# A nanobody against the sulfurtransferase TusA

This site on TusA, a sulfurtransferase from the Terrabacteria group, is made mostly of β-strands and neighboring loops, with small hydrophobic side chains set among polar and charged ones. A binder has to cover the nonpolar patches while giving the polar groups partners to replace the water it displaces.

Target sequence: MNTLDARGLSCPEPVVMLRKAMASQEPAYQIVVDNPTSRENVTRYAEHQGYQVACVEHGGEYTLSITK

Starting design, a 119-residue nanobody: QVKLEESGGGLVQAGRSLRLSCAASEHTSSILVMGWFRQAPGKERESVAVIIIENGGASYADSVKGRFTISRDNAKKTLYLQMNSLKPEDTAVYYCAAHLRGSRTFSSWGQGTQVTVSS

The predicted pose of the binder on its target:
């Protein structure tokens, strides 16, 4: 439902996508990225916003479950 | 501590279905994300599906999309994996796991249940 698809996007677009979604102020989000740099940047941003991040890898893609 | 116990594995013919269950007990309010993982012989453990407890948002490995469904009952004590259209490639030990508040990783794991798909 709230899964954001940031595959194919490069810095800063995955973080921008998450930031825009977070205007909803929901307690959880999911975002999919396809490179380690985006994984790290999205994780850092989400943690700075007070969320925890659970990351799983699927064939070179990363699903980040972002929860409070 | 959180305890996880899987069940429902077995031997099944390709094309058939199987449903795995994972019973969670003790301190379950600390669980933020749950998931199913699998490990085939000689391979590393891989993520199959995860679900966010707060809102039910689910994600799947590409290899199982459209065939497997992760779900949790509203009492939040049992996690399920419905596995349809099973293939020999799905043969593995399946593990239930939980990501807890304050943890860096999925830190609570069940013992695993064997699923074997014959052609």
């Amino acid at each position: 439902m709230n899964t954001l698809d940031a595959r194919g996007l490069s810095c800063p677009e995955p973080v921008v996508m998450l930031r825009k979604a977070m205007a909803s102020q929901e307690p959880a989000y999911q975002i999919v990225v396809d490179n380690p740099t985006s994984r790290e940047n999205v994780t850092r941003y989400a943690e700075h916003q007070g969320y925890q991040v659970a990351c799983v890898e699927h064939g070179g893609e990363y699903t980040l479950s972002i929860t409070k | 501590q959180v305890k996880l116990e899987e069940s429902g594995g077995g031997l099944v013919q390709a094309g058939r279905s199987l449903r795995l269950s994972c019973a969670a007990s003790e301190h379950t309010s600390s669980i933020l994300v749950m998931g199913w993982f699998r490990q085939a012989p000689g391979k590393e453990r891989e993520s199959v599906a995860v679900i966010i407890i707060e809102n039910g948002g689910a994600s799947y490995a590409d290899s199982v999309k459209g065939r497997f469904t992760i779900s949790r009952d509203n009492a939040k004590k049992t996690l399920y994996l419905q596995m349809n259209s099973l293939k020999p490639e799905d043969t593995a030990v399946y593990y239930c796991a939980a990501h807890l508040r304050g943890s860096r990783t999925f830190s609570s794991w069940g013992q695993g249940t064997q699923v074997t798909v014959s052609s």

All structures and binding effects described here are computed, not measured. Numbering is sequential along each chain and follows no antibody scheme. Every mutation is in the binder, and each variant is built on and compared with the current lead.

At the outset, the binder's Phe37, Ser47, Val50 and Phe106 surround target Val56, while its Val33, His99 and Phe106 meet target Ala54. CDR2 lies by target Pro27, Ala28 and Gln30, and CDR3 reaches target Gln52 and Lys68.

Variant 1. S107A is predicted to boost binding and becomes the current lead. Neither serine nor alanine at this CDR3 position keeps steady contact with the target. However, the binder's His99 and the backbone of its Leu100 gain hydrogen bonds to target Gln52, suggesting an indirect effect on how the loop sits.

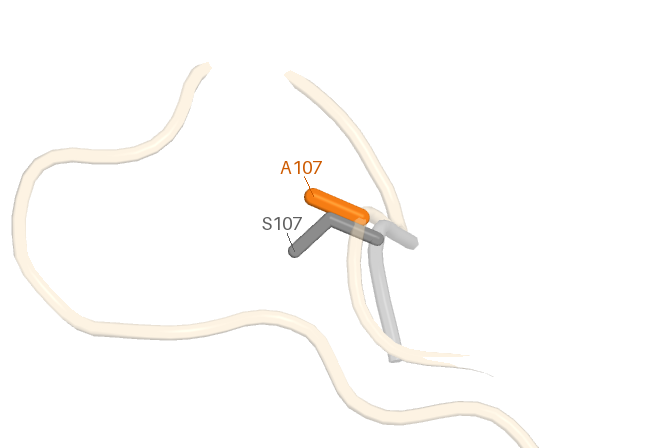
S107A, with no target residue near enough to draw; close-ups show the old side chain in gray, the new in orange and target residues in blue. Here and below, any dashes link polar atoms that lie close in one sampled model; some don't hold up in repeat predictions, and the text doesn't count them.

Variant 2. S103L underperforms in silico. The backbone of Ser103, in CDR3, hydrogen-bonds to target Gln52, whereas leucine only grazes that residue, and the bond from binder His99 to it also disappears. A bulkier, nonpolar side chain may unsettle this part of the loop.

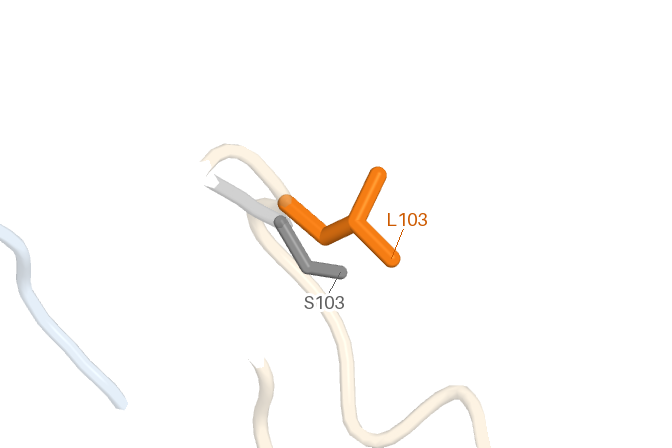
S103L, with no target residue near enough to draw.

Variant 3. V50M+N55F gives a large predicted loss. In the lead, these CDR2 residues rest against target Val56 and Met1, respectively. The variant cannot be placed reliably on the target. Crowding by the larger side chains is plausible, but neither mutation can be singled out.

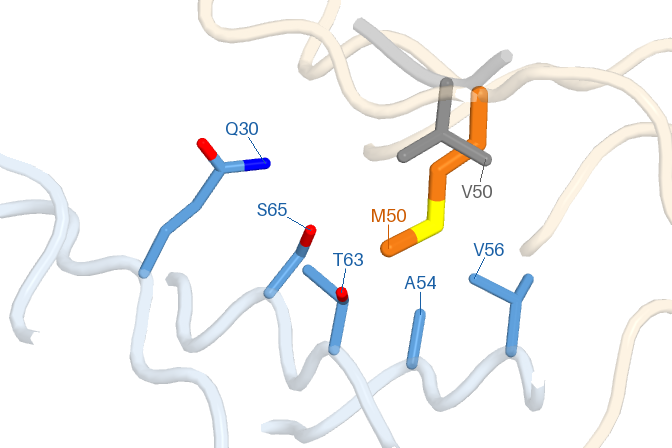
V50M beside target Gln30, Ala54, Val56, Thr63 and Ser65.

Variant 4. F106M is strongly disfavored by the calculation. The ring of Phe106, in CDR3, covers target Ala54 and Val56, and with methionine no dependable binding mode emerges. A flexible hydrophobic chain seems a poor substitute for a broad, rigid face.

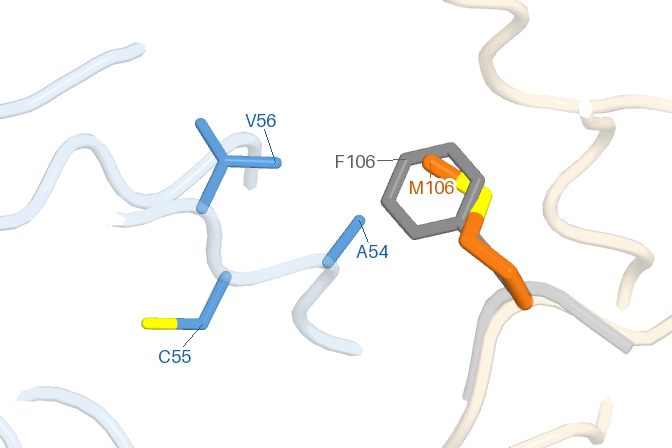
F106M laid onto the lead's pose, beside target Ala54, Cys55 and Val56.

Variant 5. F106H is predicted to diminish binding sharply, and the complex is again uncertain. Histidine keeps an aromatic ring, but a smaller and more polar one. Taken with methionine, this suggests that target Ala54 and Val56 need a partner that is both flat and nonpolar.

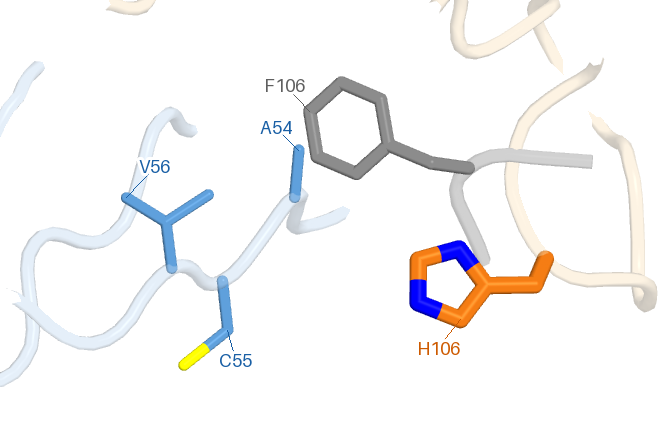
F106H laid onto the lead's pose, beside target Ala54, Cys55 and Val56.

Variant 6. V50M+E54W underperforms badly in silico. The lead's Val50 touches target Val56 and its Glu54, also in CDR2, touches target Pro27, but the variant has no trustworthy placement. Sharing V50M with variant 3 makes methionine a suspect, although it is never tested alone.

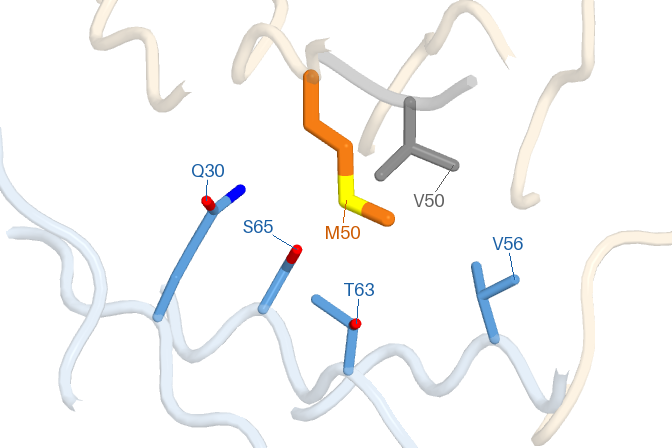
V50M beside target Gln30, Val56, Thr63 and Ser65.

Variant 7. G57L+R101N brings a steep predicted loss. In CDR2, Gly57 only brushes target Met1 and Gln30, while leucine lies against both, plus Asn2 and Tyr29. In CDR3, Arg101 skims target Gln52 and Lys68, while asparagine hydrogen-bonds to Gln52. Yet the binder's His99, Leu100 and Ser103 all lose their bonds to that glutamine, and binder Lys65 approaches the similarly positive target Arg7. These costs apparently outweigh the new contacts.

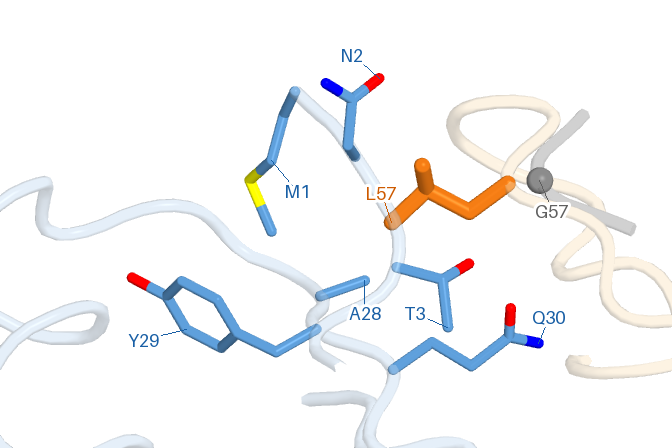
G57L beside target Met1, Asn2, Thr3, Ala28, Tyr29 and Gln30.

Variant 8. E54K leaves predicted binding about unchanged and is not kept. Lysine preserves the contact with target Pro27 and adds a hydrogen bond to the backbone of target Lys68, while binder Glu46 gains one to target His58. Since reversing the charge matters so little, charge is probably not decisive here.

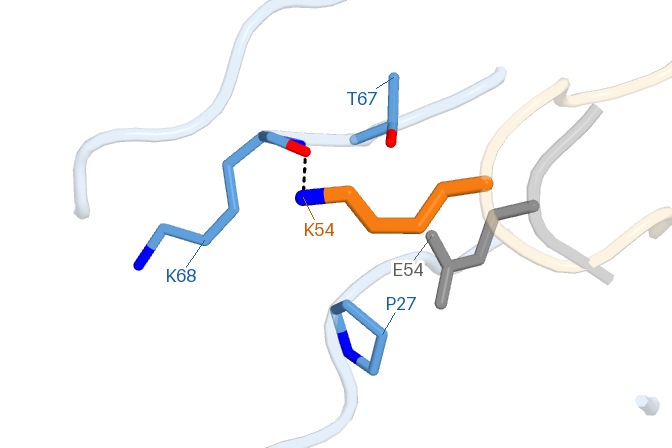
E54K beside target Pro27, Thr67 and Lys68.

Variant 9. R101N alone is heavily disfavored by the calculation, which finds no convincing arrangement of the complex. This mutation could therefore account for the result of variant 7. The arginine's faint contacts with target Gln52 and Lys68 do not explain its importance.

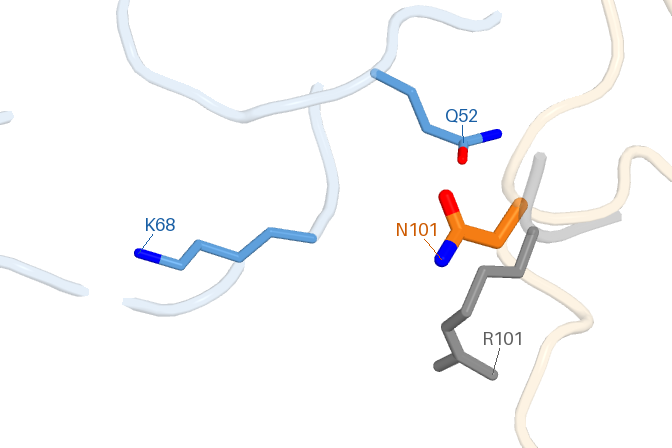
R101N laid onto the lead's pose, beside target Gln52 and Lys68.

Variant 10. R101M is predicted to diminish binding greatly, again leaving the placement unresolved. Methionine retains much of arginine's length but, like asparagine, lacks its charged guanidinium group. That group may support the loop's shape or the overall electrostatics, though its light touch on the target shows neither.

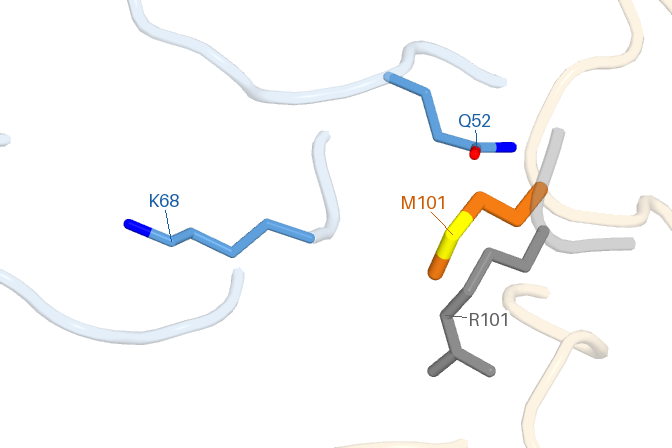
R101M laid onto the lead's pose, beside target Gln52 and Lys68.

Variant 11. H99N outperforms in silico and joins S107A in the current lead. Like histidine, asparagine at this CDR3 position hydrogen-bonds to target Gln52 and rests against target Ala54, while binder Val33 loses contact with that alanine. The compact amide may fit more comfortably, but the contacts offer no clear reason for the gain.

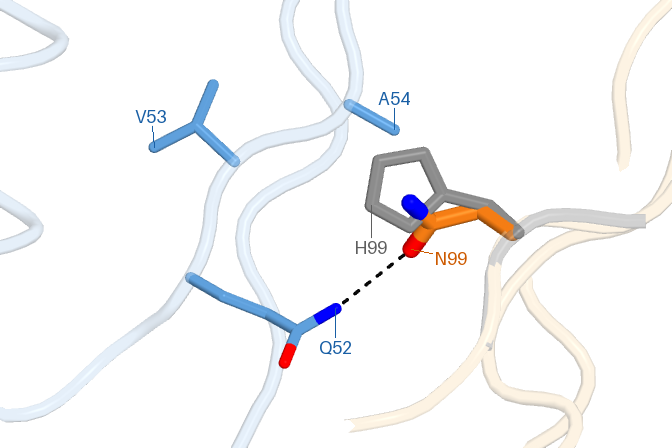
H99N beside target Gln52, Val53 and Ala54.

Variant 12. L100E is roughly neutral in the calculation, so the lead stands. Leucine and glutamate both bond to target Gln52 through the CDR3 backbone, which probably explains why such different side chains are tolerated.

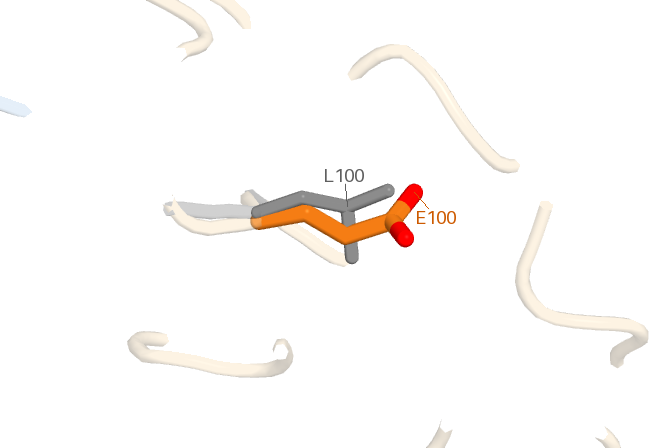
L100E, with no target residue near enough to draw.

Variant 13. V50S makes little predicted difference and is not adopted. Serine scarcely reaches target Val56, which valine sits against. Binder Phe37 also leaves Val56, binder Ile52 leaves target Gln30, and binder Ser59 loses its hydrogen bond to target Thr63. Binder Val33 regains target Ala54, so the interface may be compensating by shifting.

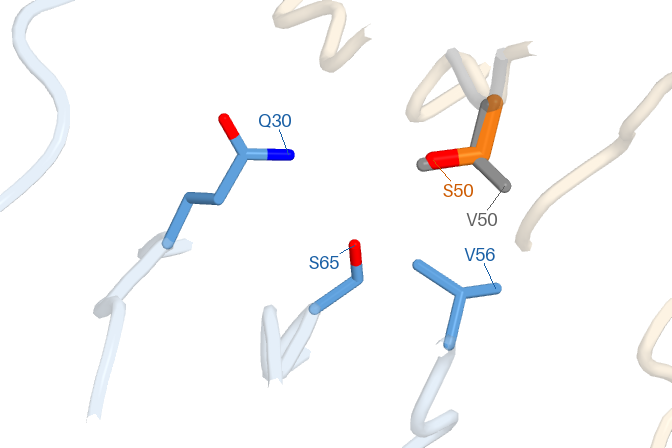
V50S beside target Gln30, Val56 and Ser65.

Variant 14. L100A+G102A produces a large predicted loss. Both original CDR3 residues make backbone hydrogen bonds to target Gln52, and the variant yields no reliable complex. Glycine can adopt backbone angles that alanine resists, and position 100 tolerates glutamate, so G102A is the likelier cause, although it is not isolated.

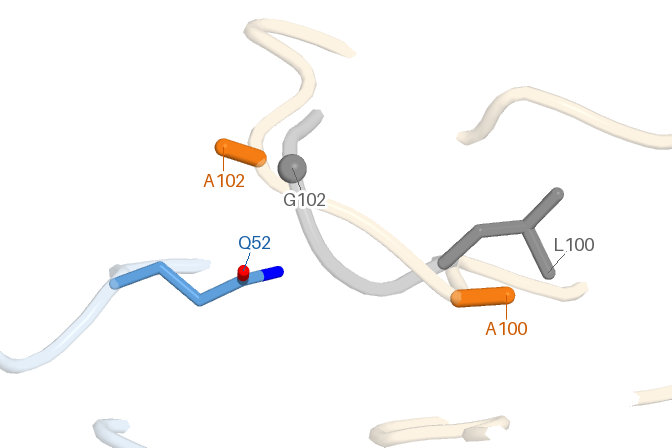
L100A+G102A laid onto the lead's pose, beside target Gln52.

Variant 15. E54V+G57L is favored by the calculation, and both mutations enter the current lead. Valine keeps glutamate's contact with target Pro27, offering the ring a nonpolar neighbor. Leucine lies against target Met1, Asn2 and Gln30, where glycine makes little contact, and binder Asn55 gains a hydrogen bond to the backbone of target Ala28. CDR2 seems to fit more closely, but the credit cannot be divided between the mutations.

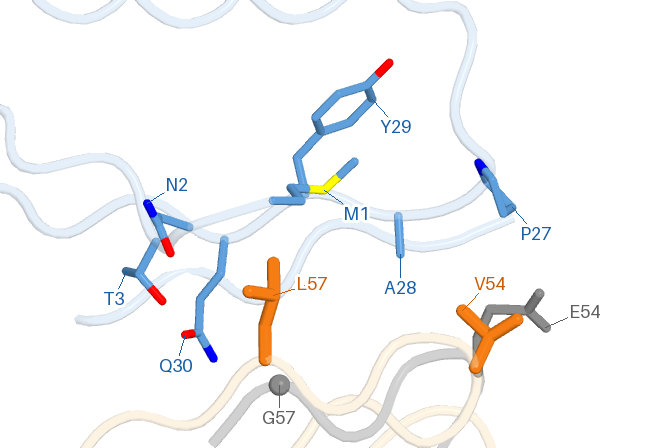
E54V+G57L beside target Met1, Asn2, Thr3, Pro27, Ala28, Tyr29 and Gln30.

Variant 16. L100W+S103V underperforms in silico and is dropped. Both CDR3 positions keep their backbone hydrogen bonds to target Gln52, so the contacts leave the loss unexplained. A larger, nonpolar residue at 103 echoes variant 2, but the tryptophan could also be responsible.

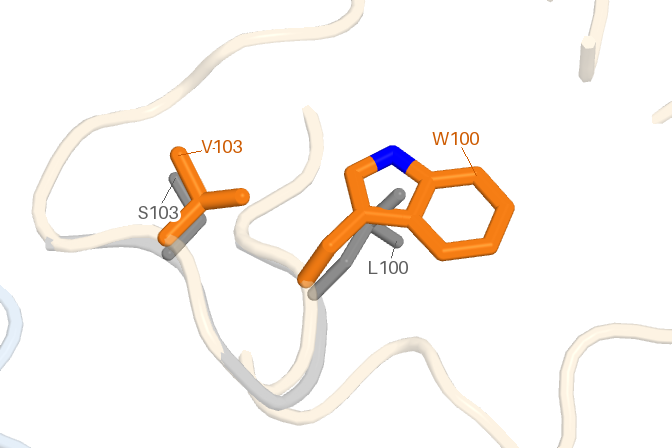
L100W+S103V, with no target residue near enough to draw.

The best design overall is variant 15, which carries E54V+G57L+H99N+S107A. It far outperforms the starting design in silico, and its interface is predicted with confidence.

Final sequence: QVKLEESGGGLVQAGRSLRLSCAASEHTSSILVMGWFRQAPGKERESVAVIIIVNGLASYADSVKGRFTISRDNAKKTLYLQMNSLKPEDTAVYYCAANLRGSRTFASWGQGTQVTVSS

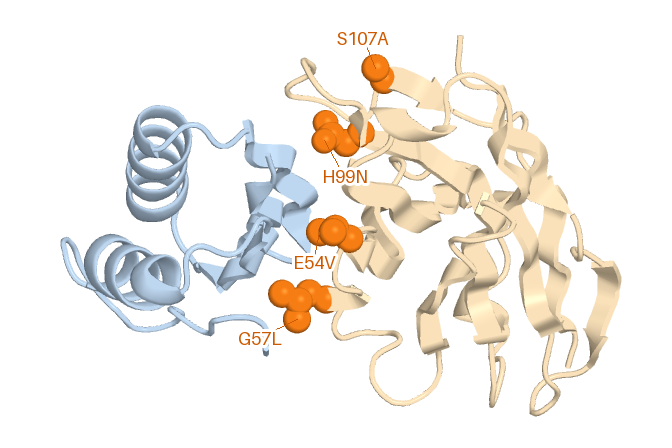
The final complex, with the target in pale blue, the binder in pale orange and side chains that differ from the start as orange spheres.

## What this target wants from a binder

The predictions favor a flat, nonpolar ring over target Ala54 and Val56, supplied by binder Phe106. Around target Gln52 they favor a CDR3 that hydrogen-bonds through Asn99 and the backbone of residues 100, 102 and 103. Arg101, Gly102 and Ser103 are best retained in this loop, and alanine is preferred to serine at 107. In CDR2, the favored combination is Val54 against target Pro27 with Leu57 by the target's N-terminus. Binder position 50 accepts valine or serine, and position 100 leucine or glutamate.

The final model also has a salt bridge from binder Arg104 to target Glu47, and potentially repulsive pairings of binder Asp62 with target Glu61 and binder Lys65 with target Arg7. None of these positions is mutated, so their importance is unknown.

The calculations argue against replacing binder Phe106 or Arg101 and against hydrophobic bulk at 103. With less certainty, since these changes appear only in pairs, they also discourage methionine at 50 and alanine at 102.